A nanobody against Marinococcus HPr: review of the interface

The target, an HPr family phosphocarrier protein from Marinococcus: MKQHSVRINLEEGLQARNTTALVRHALGYDCDIMVGKEDRWVDGKSLMGMMNLHGRKHEWLTLVTDGKEEATAMDALTAFLTTASSPKTGYSGSS

The starting nanobody (VHH): QVQLQESGGGLVQAGGSLRLSCAASGTISGGSIMGWYRQAPGKEREFVATIRIFGRTKYADSVKGRFTISRDNAKNTVYLQMNSLKPEDTAVYYCAVKQLPSGPGGRNKQYWGQGTQVTVSS

Backbone model:
């Protein structure tokens, strides 16, 4: 089991686009993923659960990964959440 | 504070079954991991099974297929159904809760029950 607290650095936080991308990453890993904010815990592979966290830039999340790919998943999710700017897949609108 | 109370231990013949229960009192967050550990005389405490709030379970290889962990979130209670018991399952069984921190700089909190004796006669 890996556990790490990360501060969200995504410019728009965990709004729908960022949350969808994060959950897509989480679904690709062979491990359990739990995400906590302010005593609320959700399944990191659940889009609805992750949307309901309402994570904003500069807020803290606690990530827990547990399973075969727990280390790789932790590194990838941490990198996604701590990117200095929005994930830049060729577009940077005001979204 | 979390307080844990085990019940359901006892003496049973090999091949028999027991069901352990552990009731938790106090505040348990949604990030808790509940489980069972055991310690035989002269041996270190060993992992038996865990269950998360989303139902994912883990088992030690020595009990897989024979033991089933379950959780009643409304009662804050964890159960261990032990089937096909063997003399090597003889131990004190401990209920455990790991409480995950809610923010940075926090630590995991581990709570233990007092233990319940399980004795399997050949």
């Amino acid at each position: 089991m890996k556990q790490h607290s990360v501060r969200i650095n995504l410019e728009e936080g965990l709004q729908a686009r960022n949350t969808t991308a994060l959950v897509r990453h989480a679904l690709g890993y062979d491990c359990d993923i739990m995400v906590g904010k302010e005593d609320r815990w959700v399944d990191g592979k659940s889009l609805m659960g992750m949307m309901n966290l309402h994570g904003r830039k500069h807020e803290w999340l606690t990530l827990v990964t547990d399973g075969k790919e727990e280390a790789t998943a932790m590194d990838a999710l941490t990198a996604f959440l701590t990117t200095a700017s929005s994930p830049k897949t060729g577009y940077s609108g005001s979204s | 504070q979390v307080q844990l109370q085990e019940s359901g231990g006892g003496l049973v013949q090999a091949g028999g079954s027991l069901r352990l229960s552990c009731a938790a009192s106090g505040t348990i967050s949604g990030g808790s991991i509940m489980g069972w550990y055991r310690q035989a005389p002269g041996k270190e405490r060993e992992f038996v099974a865990t269950i998360r709030i989303f139902g994912r379970t883990k088992y030690a290889d020595s009990v897989k297929g024979r033991f089933t962990i379950s959780r009643d979130n409304a009662k804050n209670t964890v159960y261990l159904q032990m089937n096909s018991l063997k003399p090597e399952d003889t131990a004190v069984y401990y209920c455990a809760v790991k409480q995950l921190p809610s923010g940075p700089g926090g630590r995991n909190k581990q709570y233990w029950g007092q233990g319940t004796q399980v004795t399997v006669s050949s």

The site is a face of target strands and adjoining loops, where M34 and W41 lie among acidic residues. The binder's CDR2 starts against target D32, M34, V42, D43 and D66, its CDR3 against Q3, D39, W41 and W60, and its CDR1 against M1. Numbering is sequential along each chain, not by an antibody scheme. All structures and binding effects here are computed, not measured. Each variant is built on the incumbent, the best design so far, and compared with it.

The first variant pairs G31S in CDR1 with F54N in CDR2. G31 grazes target M34 and W41, while F54 rests on M34, V42 and D43. Under these mutations, the predicted interface becomes weaker, and no reliable pose emerges. Losing the ring's nonpolar surface is a plausible cause, though G31S may contribute.

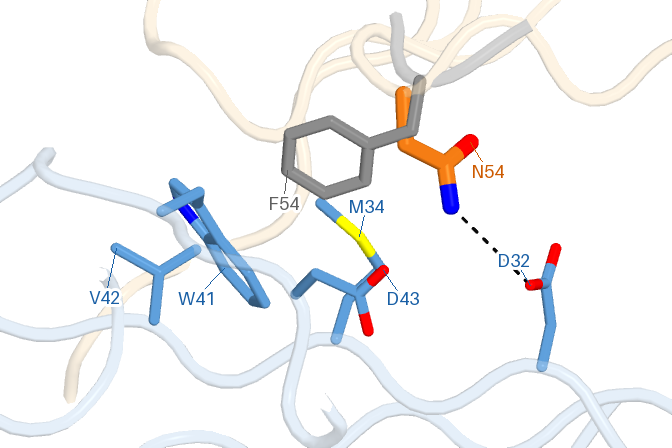
F54N near target M34, W41, V42 and D43, with the old side chain gray, the new one orange and target residues blue. In every panel, a dashed line is a polar contact in that particular model; a bond that most other predictions lack is treated as absent in the text.

Next come L100V, P101I, S102Y and G103Y in CDR3, where the old residues respectively touch target W41, touch Q3, hydrogen-bond to D39 and skim S5 and T62. The predicted verdict is an impaired binder. The model cannot place it with confidence, perhaps because two tyrosines crowd a close-fitting loop.

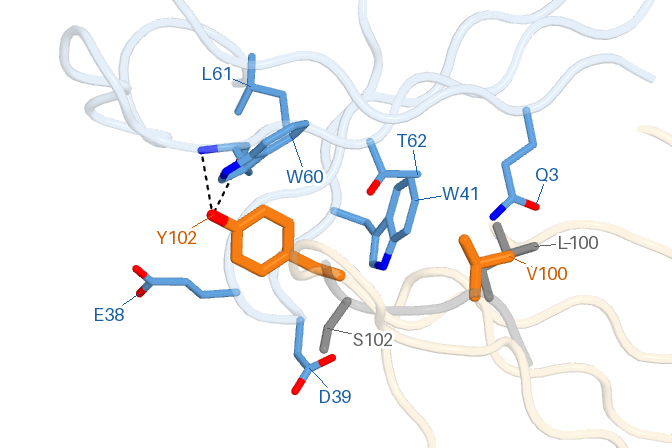
S102Y and L100V near target Q3, E38, D39 and W41.

T50K changes a CDR2 residue with no steady contact, and L100F one that lies against target W41. This variant's predicted affinity rises above the starting design's, and both mutations are kept. K50 forms a salt bridge with target D66, F100 spreads over M1, Q3, M34, W41 and V64, and binder S102 gains a backbone hydrogen bond with target E38. Charge pairing and fuller nonpolar coverage could each help.

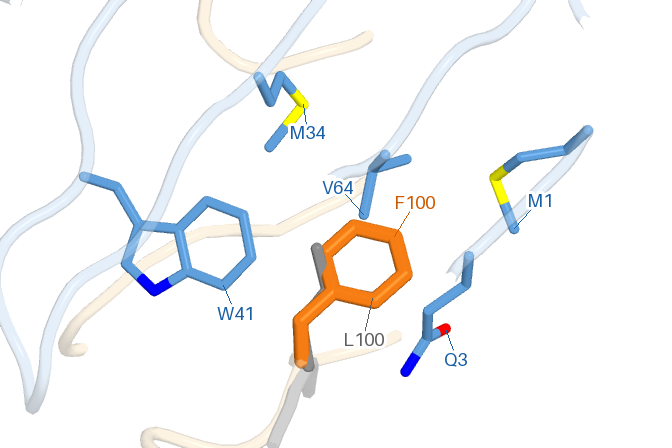
L100F among target M1, Q3, M34, W41 and V64.

S102F replaces that serine, which sits against target E38 and D39. The bottom line is poorer predicted binding. The ring touches both residues, but the backbone bond disappears and binder R52 and R56 lose some packing. A bulky nonpolar group probably suits this acidic loop badly.

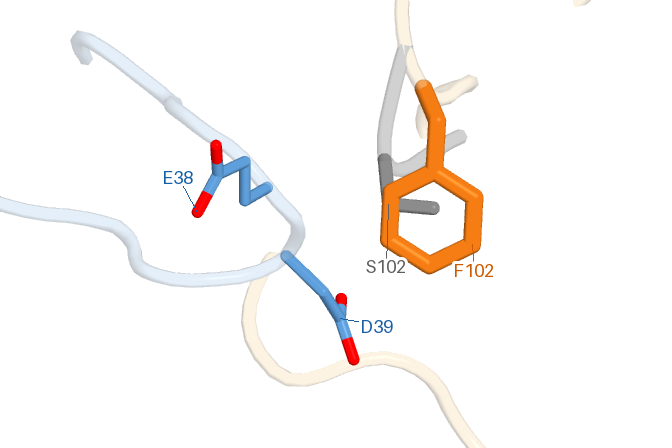
S102F beside target E38 and D39.

F54W and F100R alter the binder's rings over the target's V42 region and M34–W41 patch, respectively. Predicted binding after these mutations is far weaker, with no dependable pose. Arginine would put charge on a largely nonpolar surface, and tryptophan may be too large.

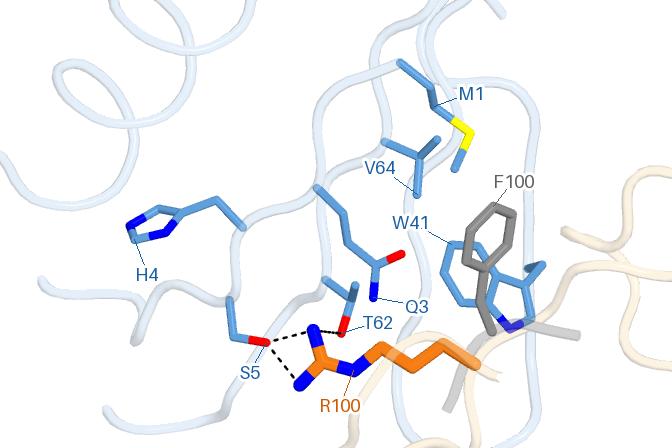
F100R near target M1, Q3, W41 and V64.

F100L revisits that patch, together with P104G, where the proline leans on target W60. Under this pair, the modelled interface becomes far weaker, again without a settled pose. Both mutations remove packing surface, and glycine may also loosen CDR3.

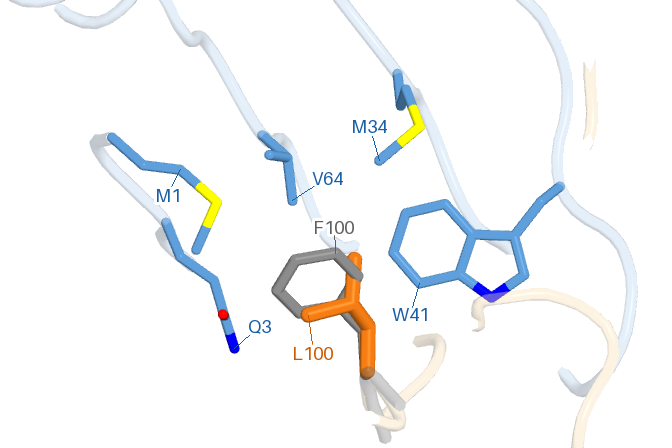
F100L near target M1, M34, W41 and V64.

R52T replaces a CDR2 arginine that forms salt bridges with target D32 and D66. The computed verdict is an improved binder, which becomes the incumbent. T52 gives up both bridges and rests on target M34. With binder K50 already serving D66, a compact neutral residue may relieve crowding among positive charges.

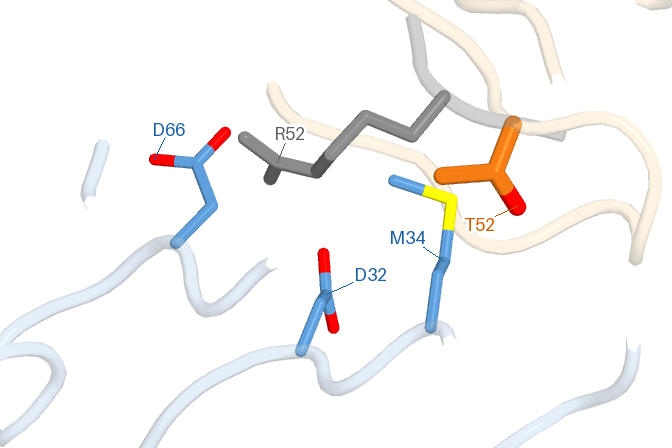
R52T near target D32, M34 and D66.

S102F returns on this new background, where the serine still makes its backbone bond with target E38. Predicted affinity sinks far below the incumbent's. That bond goes again, and binder F100 loses target Q3, although binder P101 and G103 pick up Q3 and S5. The ring probably shifts the loop.

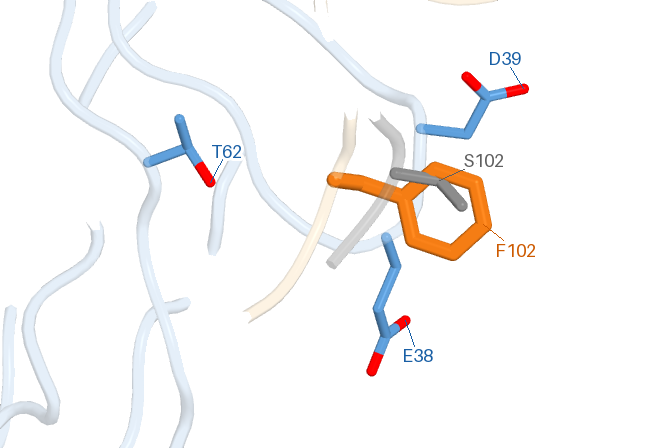
S102F near target E38, D39 and T62.

R56S changes a CDR2 residue that lies on target D32 and pairs with D43, while P101Y changes one that only brushes Q3, W41 and T62. The bottom line is improved predicted binding, and both are carried forward. S56 hydrogen-bonds to target D32, which binder T52 and K58 now also reach. Y101 remains peripheral, and binder S102 trades its contacts with target E38 for G36. A better fit around D32 may explain the gain, but neither mutation is tested alone.

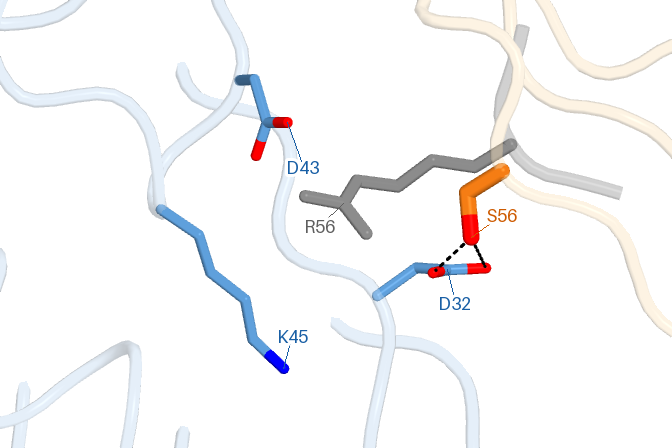
R56S near target D32, D43 and K45.

P104E replaces the proline on target W60. Predicted binding afterward is about the same, so the incumbent stays. Glutamate also lies against W60, suggesting that its methylene groups can stand in for the proline ring.

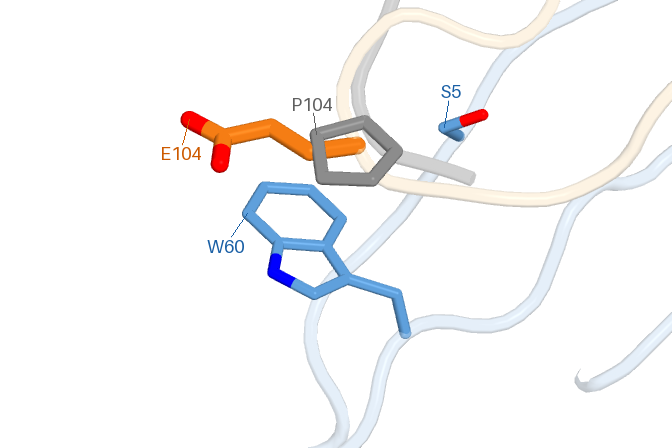
P104E near target S5 and W60.

The next variant combines T52M, F100L, Y101R and R107Y. T52 touches target D32, F100 covers the nonpolar patch, Y101 makes glancing contacts, and R107 has a backbone hydrogen bond to Q3. Under these mutations, the predicted interface is neither clearly stronger nor weaker, and none is kept. L100 retains only target W41 and V64, and Y107 loses contact. However, M52 reaches target M34 and D66, R101 bonds to Q3 through its backbone, and binder I53 settles on M34 and W41. These gains may offset the losses.

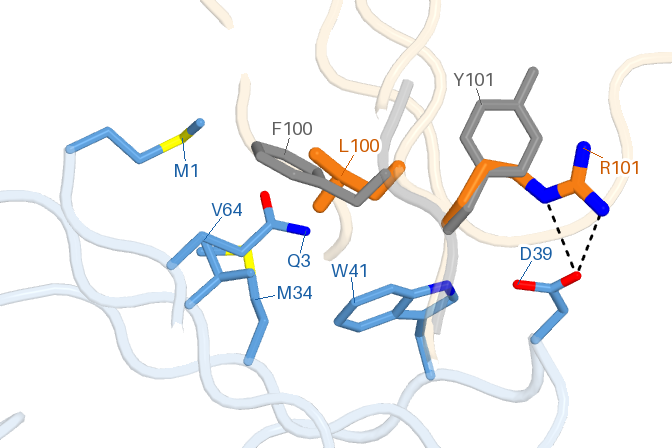
F100L and Y101R near target Q3, M34, W41 and V64.

F54Y alters the ring on target M34, W41, V42 and D43, and Y101T the lightly engaged CDR3 tyrosine. The predicted verdict is an impaired binder. Y54 hydrogen-bonds to the backbone of target W41 and V42 but stops packing against W41, and binder K58 loses its bridge to target D32. T101 stays marginal. The new bonds may not repay those losses.

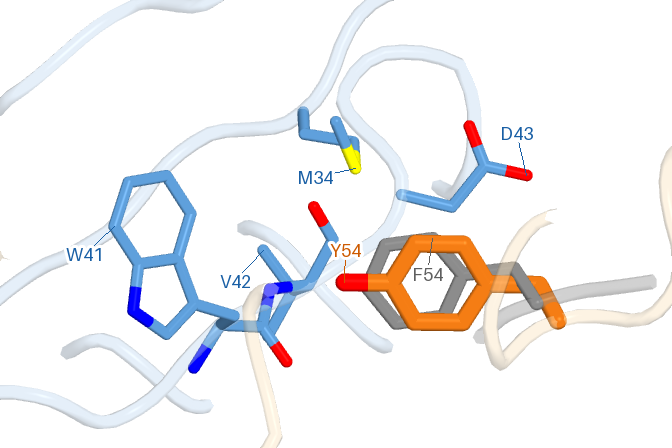
F54Y near target M34, W41, V42 and D43.

K98I changes a CDR3 residue on target M1, and F100E the ring covering the neighboring patch. Expected affinity falls far below the incumbent's, and no credible pose is found. A carboxylate on nonpolar surface, on an already acidic face, is the likelier culprit.

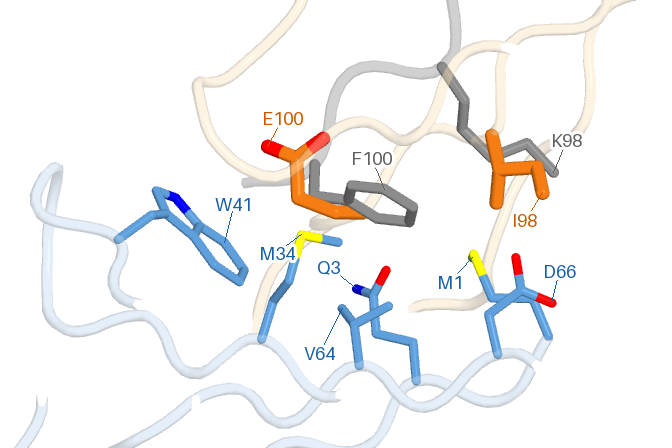
F100E and K98I near target M1, M34, W41 and D66.

F100L is now paired with S102A. Besides F100's broad contacts, S102 here touches target G36, K37 and W41 and hydrogen-bonds to the backbone of E38 and D39. The bottom line is poorer predicted binding. L100 keeps only target M34 and W41, while A102 retains the packing without the bonds, as expected from losing a hydroxyl. Either loss could account for the result.

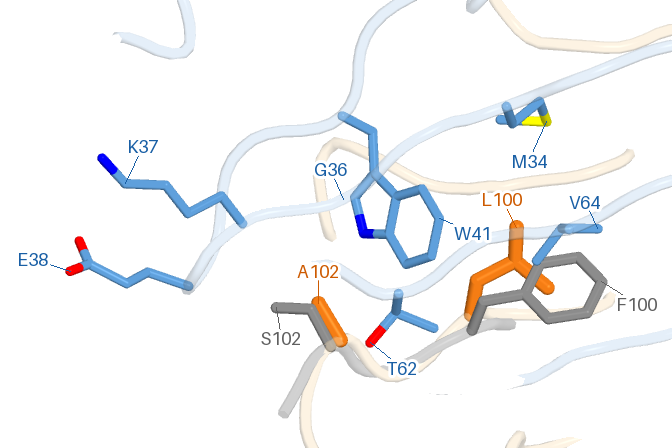
S102A and F100L near target M34, G36, K37 and W41.

Y101P, P104G, R107E and N108D follow in CDR3. Y101 brushes the target, P104 rests on target W60, and R107 and N108 hydrogen-bond to Q3. Modelled binding after these mutations is far weaker. P101 gains a backbone bond to target T62, but both Q3 bonds go and G104 scarcely reaches W60. The loop probably loses its anchoring, and the added negative charge may hurt too.

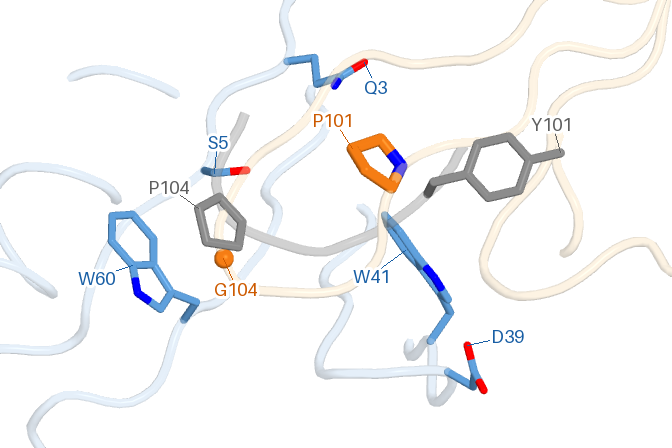
Y101P and P104G near target Q3, W41 and W60.

F100L and P104G are tried again on the present incumbent, at the residues covering the target's nonpolar patch and W60. Under them, the predicted interface becomes far weaker. L100 holds only target W41, G104 has no steady contact, and binder K98 and G103 release target M1 and S5. This suggests that much of CDR3 loses its seating.

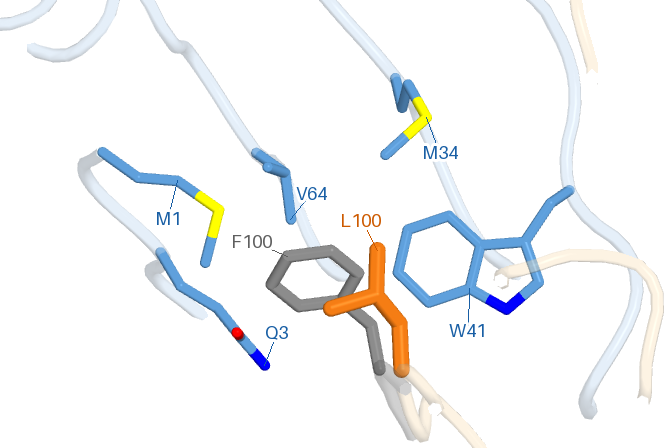
F100L near target M1, Q3, M34, W41 and V64.

S32R, F100Y, Y101V and G106N come together. Binder S32 in CDR1 grazes target M34, F100 and Y101 sit as before, and G106 has a backbone bond to target Q3. The computed verdict is an impaired binder. R32 finds no steady partner, Y100 loses target M1 and Q3, and the Q3 backbone bond passes from position 106 to V101. Contacts also shift in CDR2, so no single cause stands out.

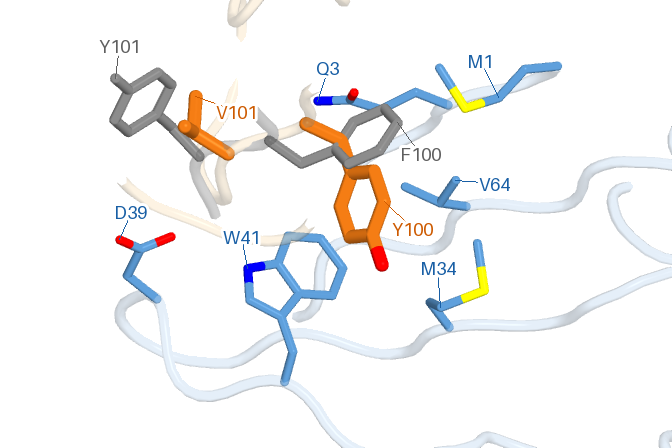
F100Y and Y101V near target M1, Q3, M34 and W41.

S56R, K58R, K98F and P104E alter two CDR2 residues bonded to target D32 and the CDR3 residues on M1 and W60. Predicted affinity rises above the incumbent's, and all four are kept. R56 pairs with target D43 and touches K45, while R58 bridges to D30 and lies along D32 and G67. F98 and E104 maintain their predecessors' contacts. Reaching more widely across the acidic residues may help, as may a ring against methionine. P104E alone made little difference, and the other three cannot be separated.

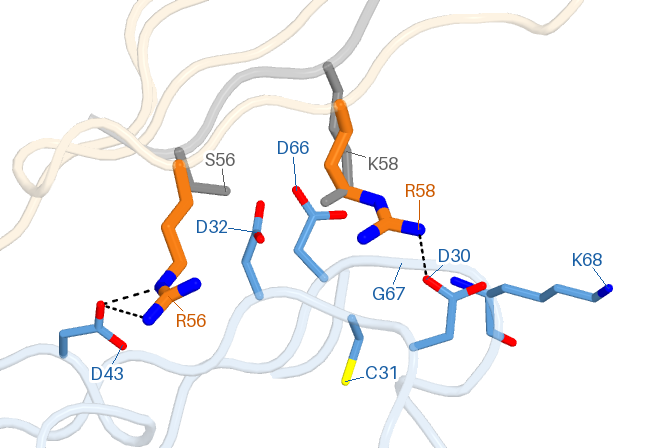
K58R and S56R near target D30, D32, D43 and G67.

This variant is the best overall, with a confidently modelled interface and predicted binding far stronger than at the start. It carries T50K, R52T, K58R, K98F, L100F, P101Y and P104E, and position 56 is back to arginine.

The final sequence: QVQLQESGGGLVQAGGSLRLSCAASGTISGGSIMGWYRQAPGKEREFVAKITIFGRTRYADSVKGRFTISRDNAKNTVYLQMNSLKPEDTAVYYCAVFQFYSGEGGRNKQYWGQGTQVTVSS

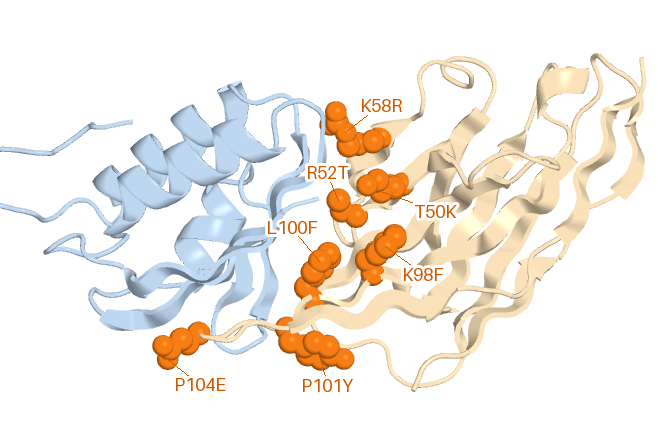
The final complex, with the target pale blue, the binder pale orange and side chains that differ from the start as orange spheres.

The predictions favor phenylalanine at binder positions 54 and 100, covering the target's nonpolar patch around M34, W41, V42 and V64. No variant replacing either phenylalanine improves, though all carry other mutations, and one with L100 holds level. Charged residues at 100 accompany some of the largest predicted losses.

Around that core, the predictions favor positive side chains at binder positions 50, 56 and 58, facing target D66, D43 and D30, although serine also serves at 56. More charge is not always better, since compact, neutral threonine outperforms arginine at 52.

In the binder's CDR3, they favor a small polar serine at 102 against the target's E38–D39 loop, a side chain at 104 that can rest on target W60, and intact hydrogen bonds from 106 to 108 to target Q3. Phenylalanine at 98 fits against target M1, while 101 stays peripheral. The clearest thing to avoid is a bulky ring at 102, followed by glycine at 104, which appears only in combinations predicted to bind far more weakly.